The target is a PepSY domain-containing protein from Gammaproteobacteria.

Target sequence: MIKQSLLVLLTALASTQALASAKCEEHPEAERLHPLEMQKKIVNEYGFAIKKFQNSGNCYEIYGWGLNDDKSKYVQIEVYFDTKTGAIVKKEIED

Starting nanobody, numbered sequentially along the chain: QVQLVESGGGLVQPGRSLRLSCAASGYTISKYMMAWYRQAPGKQRELVASIDVDGRTNYADSVKGRFTISRDNGKNTVYLQMNSLKPEDTAVYYCNVYLNDYWGQGTQVTVSS

Structure prediction before any mutation:
């Protein structure tokens, strides 16, 4: 009885793969882009306006604004970046 | 339910090509850095290729120049074009959100004479 219940719980967890929140690779502080350099990259390379810049777990995170997919207007966004490369790990439109 | 389903694997001879597909349902892949991983028997799963939200790619040294990751956000699908396949590419291939902890079944690729 107990073994069957435990097995069912394990299979239920395996069958409901929820997409995890943004995860970034952990980098030693010396390897990370300095926050100034990251913010320059965000504005200059990605074209995002920054409302708030912060650490979030192993990521750099912004709340701000960027162009929508058809470039017709600016929308609120939340974006997570790798702290070493500045690559976009997750980008979300806020309502 | 959020799912990633890999397909396109098979048995092929060395030097041939395969194209793997990863179809997502229950979520929108355009929001995430996506990656292909592989695991050969008795070995640790390794990152093969990644593609970020802005479309920038990165590859393991062992596959550079032979494999190409791409995404079609309109089809909610990620691809891995594998050219010039070698026996050492034999593995189960998995698609996932970069660094995600949960894994699907994968698709078997076997490269053998």
């Amino acid at each position: 009885m107990i073994k069957q219940s435990l097995l069912v719980l394990l299979t239920a967890l395996a069958s409901t793969q929820a997409l995890a929140s943004a995860k970034c690779e952990e980098h030693p502080e010396a390897e990370r882009l300095h926050p100034l350099e990251m913010q320059k990259k965000i504005v200059n390379e990605y074209g995002f306006a920054i409302k708030k810049f912060q650490n979030s777990g192993n990521c750099y995170e912004i709340y701000g604004w960027g162009l929508n997919d058809d470039k017709s207007k600016y929308v609120q966004i939340e974006v997570y970046f790798d702290t070493k490369t500045g690559a976009i790990v997750k980008k979300e439109i806020e309502d | 339910q959020v799912q990633l389903v890999e397909s396109g694997g098979g048995l092929v001879q060395p030097g041939r090509s395969l194209r793997l597909s990863c179809a997502a349902s229950g979520y929108t892949i355009s929001k995430y850095m996506m990656a292909w991983y592989r695991q050969a028997p008795g070995k640790q799963r390794e990152l093969v290729a990644s593609i970020d939200v802005d479309g920038r790619t990165n590859y393991a040294d062992s596959v550079k120049g032979r494999f190409t990751i791409s995404r079609d956000n309109g089809k909610n699908t990620v691809y891995l074009q594998m050219n010039s396949l070698k026996p050492e590419d034999t593995a189960v291939y998995y698609c996932n959100v970069y660094l995600n902890d949960y894994w699907g079944q994968g698709t078997q690729v076997t490269v053998s004479s």

All structures and binding effects here are computed predictions, so experiments might show something different.

## Step 1: Y27K

What happens if Y27, a CDR1 tyrosine resting against the target's L19, becomes lysine? Predicted affinity decreases, and the starting design remains the reference, the best design so far. The variant cannot be placed reliably on the target, but a charged side chain is plausibly a poor partner for leucine.

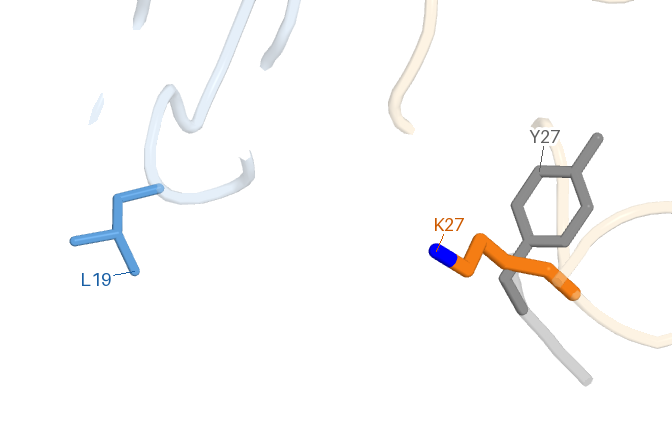
Y27K beside the target's L19, with the old side chain in gray, the new one in orange and target residues in blue. The close-ups each come from a single predicted structure, whose polar contacts are dashed; the description keeps to bonds found in a majority of the models.

## Step 2: L99G

In CDR3, L99 lies against the target's K23, C24 and E25. Can glycine take its place? The variant ranks lower and is dropped. Its binding geometry is uncertain, though removing the side chain probably costs packing and makes the loop floppier.

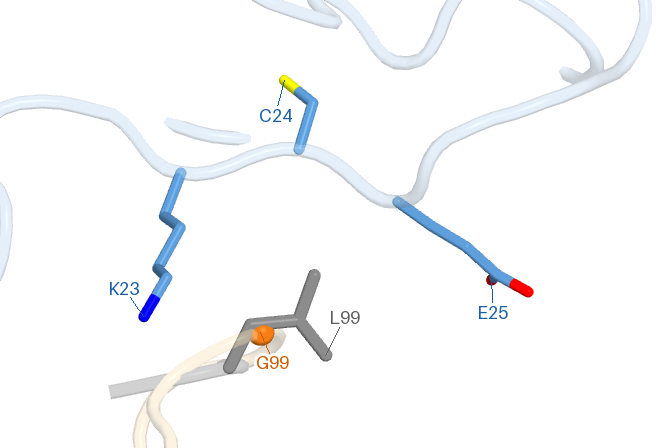
L99G with the target's K23, C24 and E25.

## Step 3: D54A

How does the design respond when D54, which contacts the target's Y46 from CDR2, is trimmed to alanine? The modelled interaction gets stronger, and D54A joins the reference.

A54 still touches Y46. Nearby, the binder's D52 and R56 gain hydrogen bonds to the target backbone at I88 and T85, respectively, while R56 loses its salt bridge to the target's E45. Alanine may suit the aromatic neighbor better than a carboxylate, which is costly to shield from water.

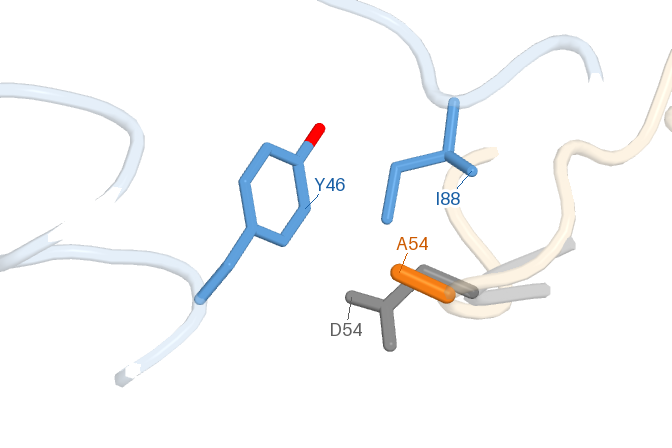
D54A with the target's Y46 and I88.

## Step 4: Y27T

Could threonine, small and polar, stand in for the binder's Y27 against the target's L19? Predicted affinity decreases sharply, so tyrosine stays. No dependable pose emerges, but as with lysine, the trouble may be a polar group in a nonpolar spot.

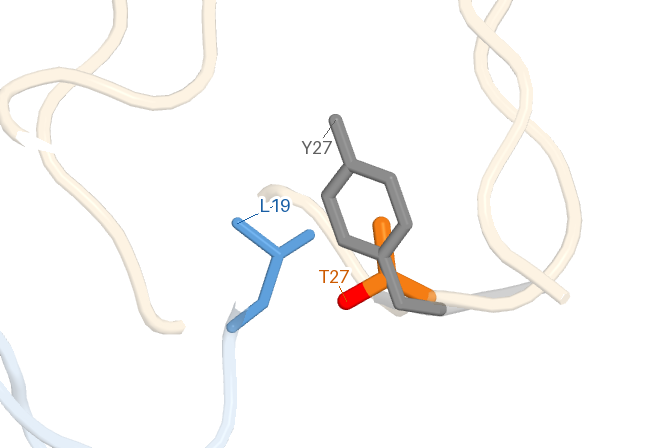
Y27T laid onto the reference's pose, beside the target's L19.

## Step 5: L99W

What does a bulky tryptophan do in place of the binder's L99, along the target's K23, C24 and E25? It is computed to be strongly unfavorable, and leucine is retained.

W99 touches only K23, and the binder's R56 loses its hydrogen bond to the target's T85. Together with the glycine result, this suggests a site suited to a medium-sized side chain.

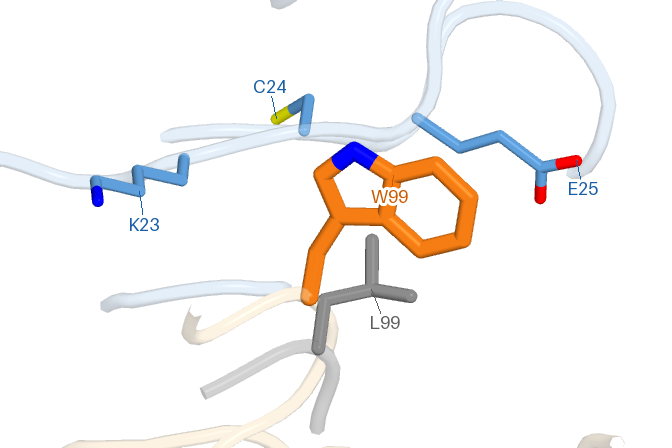
L99W with the target's K23, C24 and E25.

## Step 6: Y32W

Y32 in CDR1 sits against the target's L19 and K90 and hydrogen-bonds to the L19 backbone. What if it becomes tryptophan? Predicted affinity increases, making Y32W/D54A the reference.

W32 gives up that hydrogen bond but stays against L19 and K90, and also reaches the target's S21 and A22. The broader ring probably adds enough packing to outweigh the loss.

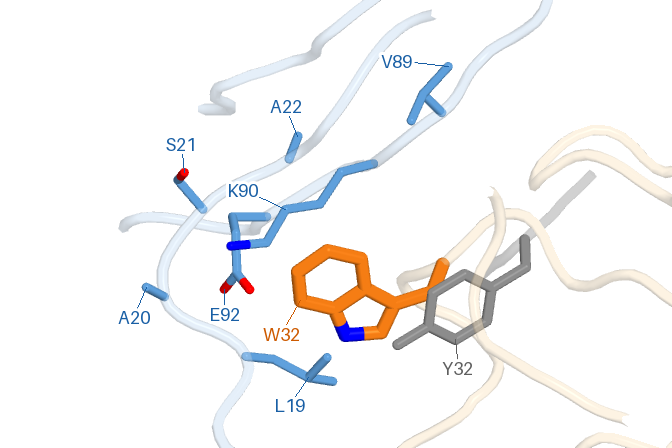
Y32W among target residues including L19, S21, A22 and K90.

## Step 7: D52E

The binder's D52 nestles against the target's A87 and I88, with a hydrogen bond to the I88 backbone. Does lengthening it to glutamate matter? The variant ranks far lower and is discarded.

E52 keeps only the A87 contact, and the bond from the binder's R56 to the target's T85 also disappears. Since the charge is unchanged, the likely problem is reach: an extra methylene carries the carboxylate out of position.

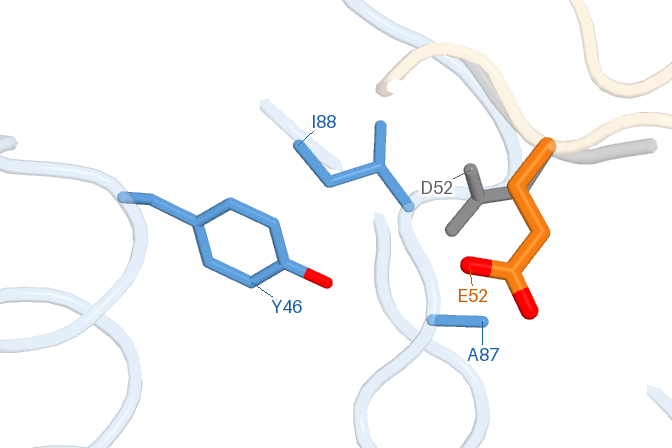
D52E with the target's Y46, A87 and I88.

## Step 8: D101E

How does the same lengthening play out at D101, which forms a salt bridge from CDR3 to the target's K23? Predicted affinity is about the same, and the reference keeps aspartate. E101 preserves the bridge, perhaps because a flexible lysine can adjust to its partner more easily than a backbone can.

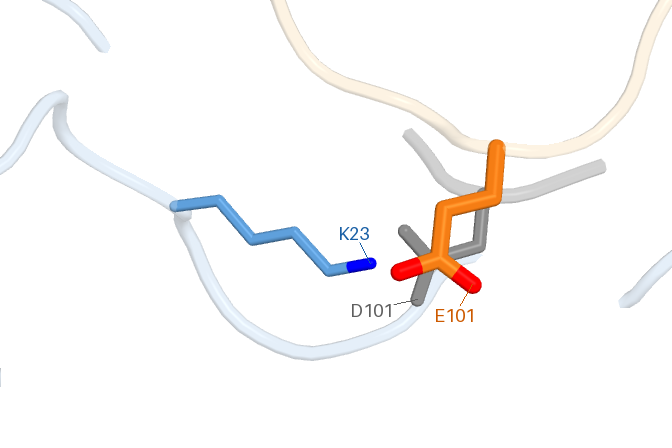
D101E with the target's K23.

## Step 9: V97A

V97 in CDR3 only grazes the target's L19. Would alanine do? The modelled interaction gets weaker, so valine remains. A97 makes no consistent contact with the target. Losing so faint a touch hardly explains the result, and valine may also help support the loop.

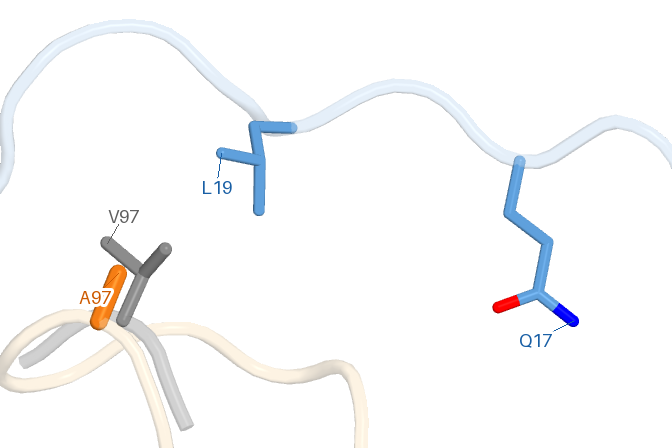
V97A with the target's Q17 and L19.

## Step 10: Y102V

What about valine in place of Y102, a CDR3 residue that just brushes the target's Q17? The variant ranks about level with the reference and is not adopted. V102 has no lasting target contact, which suggests the ring contributes little in this version of the complex.

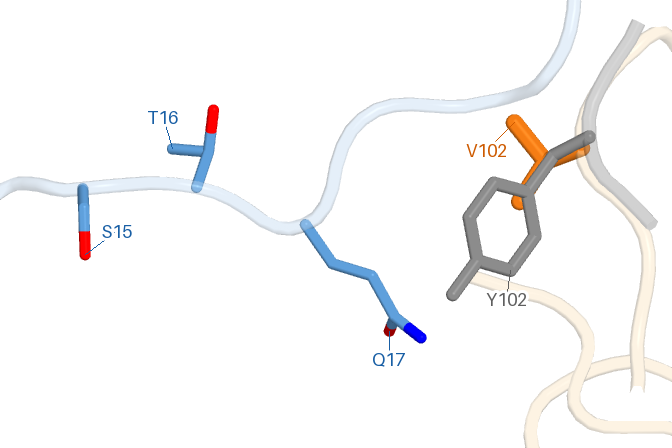
Y102V with the target's S15, T16 and Q17.

## Step 11: Y27V

The binder's Y27 still leans on the target's L19. How does valine fare there? The substitution is computed to be favorable, and the reference becomes Y27V/Y32W/D54A.

V27 itself only skims the target's A20, but its surroundings rearrange. The binder's V2 and N100 gain hydrogen bonds to the target backbone at A18 and S21, respectively, and its V97 meets A20. Meanwhile, the binder's W32 leaves L19, its Y98 loses a hydrogen bond to the target's E25, and its D101 loses the salt bridge to the target's K23.

A compact nonpolar residue may let this target loop settle differently. Threonine has nearly the same shape yet ranks far lower than tyrosine, which points to polarity, although that comparison predates Y32W.

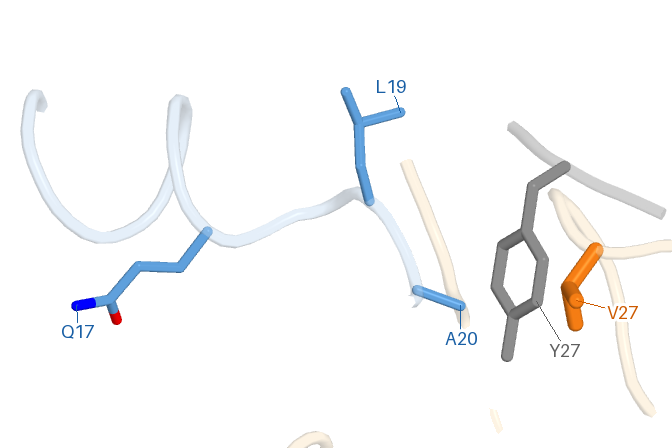
Y27V with the target's Q17, L19 and A20.

## Step 12: N100G

N100 in CDR3 now hydrogen-bonds to the backbone of the target's S21. What follows if it becomes glycine? Predicted affinity decreases steeply, and asparagine is kept.

G100 has no stable contact, and the pose shifts. The binder's V2 loses its bond to the target's A18, and its W32 parts from the target's A20 and S21. Asparagine seems to help hold this whole stretch in place.

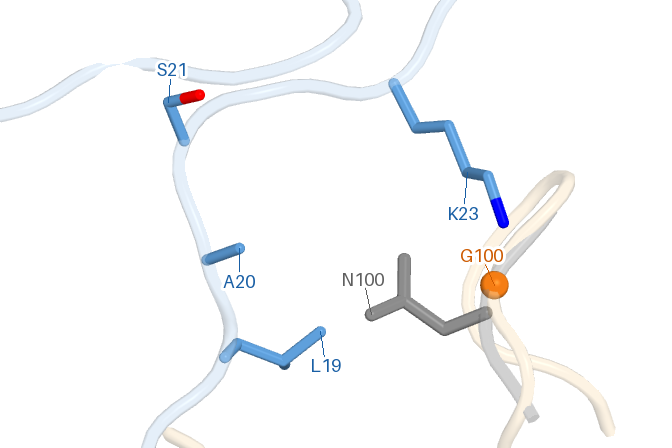
N100G with the target's L19, A20, S21 and K23.

## Step 13: K31D

K31 in CDR1 pairs its backbone with the target's K91 and forms a salt bridge with the neighboring E92. What does reversing its charge with aspartate do? The modelled interaction is essentially unchanged, and lysine stays.

D31 keeps the backbone bond but loses E92. Elsewhere, the binder's D101 regains its bridge to the target's K23, while some contacts with the target's A18 and A20 lapse. These changes may offset each other, or the backbone bond may be what matters here.

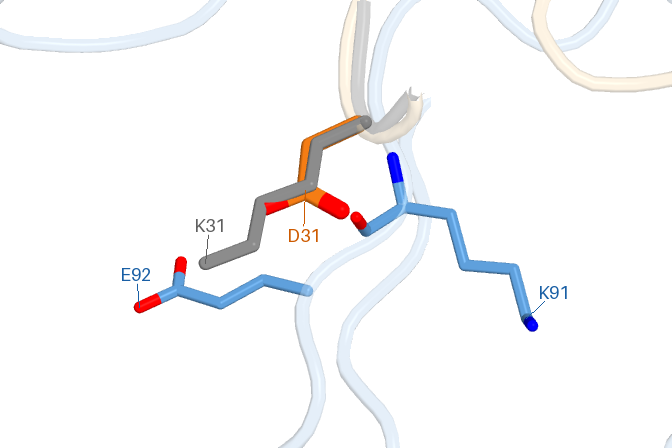
K31D with the target's K91 and E92.

## Step 14: W32T

Can threonine replace the binder's W32, which spans the target's A20, S21, A22 and K90? The variant ranks much lower and is set aside. Its pose is too uncertain to interpret, but the order of tryptophan, tyrosine and threonine fits a preference for a broad aromatic surface.

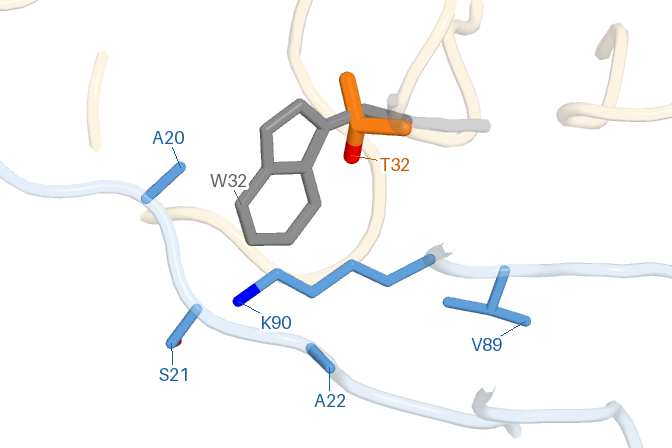
W32T laid onto the reference's pose, with the target's A20, S21, A22, V89 and K90.

## Step 15: M33F

M33 in CDR1 lies against the target's V89, and their backbones share a hydrogen bond. How does phenylalanine compare? It is computed to be highly unfavorable, so methionine remains. There is no trustworthy structure to inspect, but a rigid ring might not fit where methionine can bend, disturbing the backbone pairing.

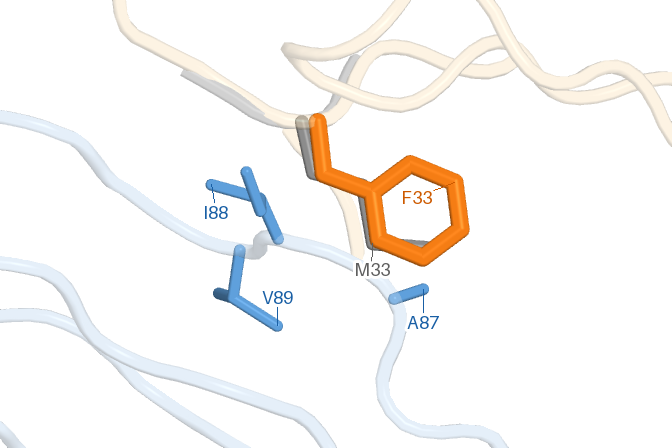
M33F with the target's A87, I88 and V89.

## Step 16: R56Y

The binder's R56 hydrogen-bonds to the target's Y46 and the backbone of T85, and by now bridges to E45 again, but it also sits near the target's positively charged K41. What changes with tyrosine? Predicted affinity holds roughly steady, and arginine is retained.

Y56 makes only glancing contact with Y46. Relief from charge repulsion may balance the lost polar bonds.

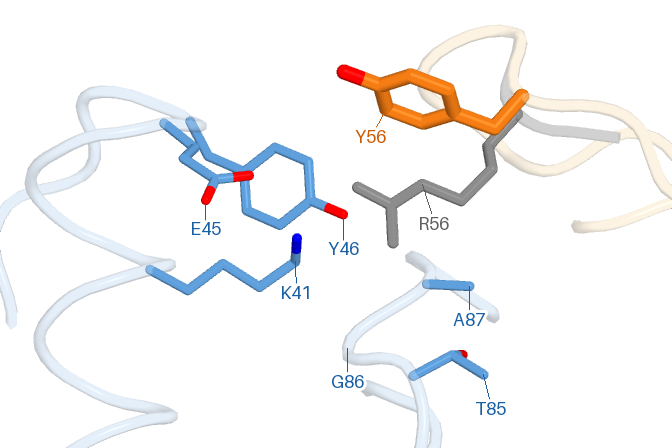
R56Y with target residues including K41, E45, Y46 and T85.

## Step 17: Y98F

Y98 in CDR3 lightly touches the target's K23 and E25. What if it becomes phenylalanine, shedding only its hydroxyl? The modelled interaction gets much weaker, and the reference stands.

The variant has no well-defined pose, and tyrosine's faint contacts do not explain so large a drop. The hydroxyl may matter for an intermittent bond to E25, as seen in earlier designs, or for the loop's shape.

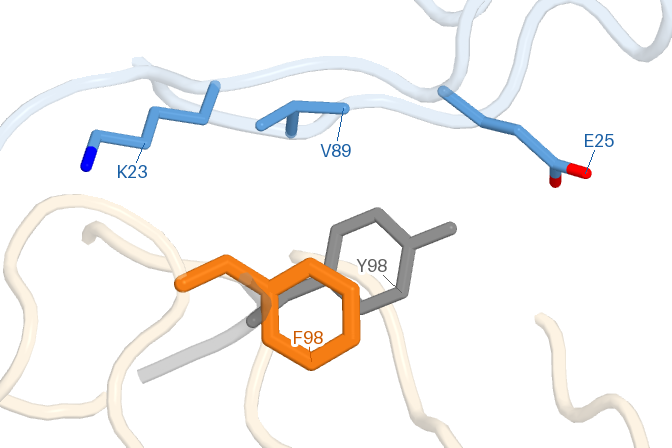
Y98F laid onto the reference's pose, with the target's K23, E25 and V89.

## What the target wants

The best design overall is Y27V/Y32W/D54A, which ranks far higher than the start and has a confidently predicted interface.

Its sequence: QVQLVESGGGLVQPGRSLRLSCAASGVTISKWMMAWYRQAPGKQRELVASIDVAGRTNYADSVKGRFTISRDNGKNTVYLQMNSLKPEDTAVYYCNVYLNDYWGQGTQVTVSS

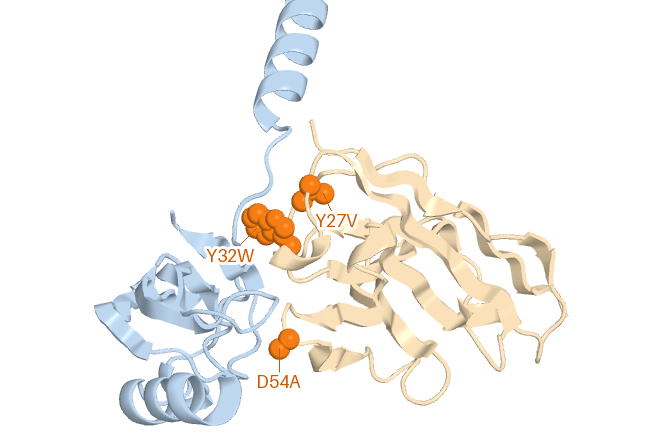
The final complex, with the target in pale blue, the binder in pale orange and the side chains of Y27V/Y32W/D54A as orange spheres.

In this model, the binder's K31, M33 and V53 form backbone hydrogen bonds with the target's K91, V89 and I88, respectively. Around that pairing, the predictions favor a flexible methionine at binder position 33, a short aspartate at 52 and a small, uncharged alanine at 54.

Along the target's loop from A18 to E25, they favor a binder with a large aromatic at 32, compact nonpolar valines at 27 and 97, and a medium-sized leucine at 99. They also favor keeping the polar groups of Y98 and N100.

The binder's salt bridges look more negotiable, since substitutions at 31, 56 and 101 leave predicted affinity about the same. So does Y102V, but Y102 lies against the target's A18 to A20 in the final complex, so that tolerance may not carry over.

The predictions argue against lysine or threonine at binder position 27, glycine at 99 or 100, much smaller residues at 32 and 97, and added bulk or length at 33, 52 and 99. Even conservative substitutions deserve care, as D52E and Y98F both carry large predicted penalties.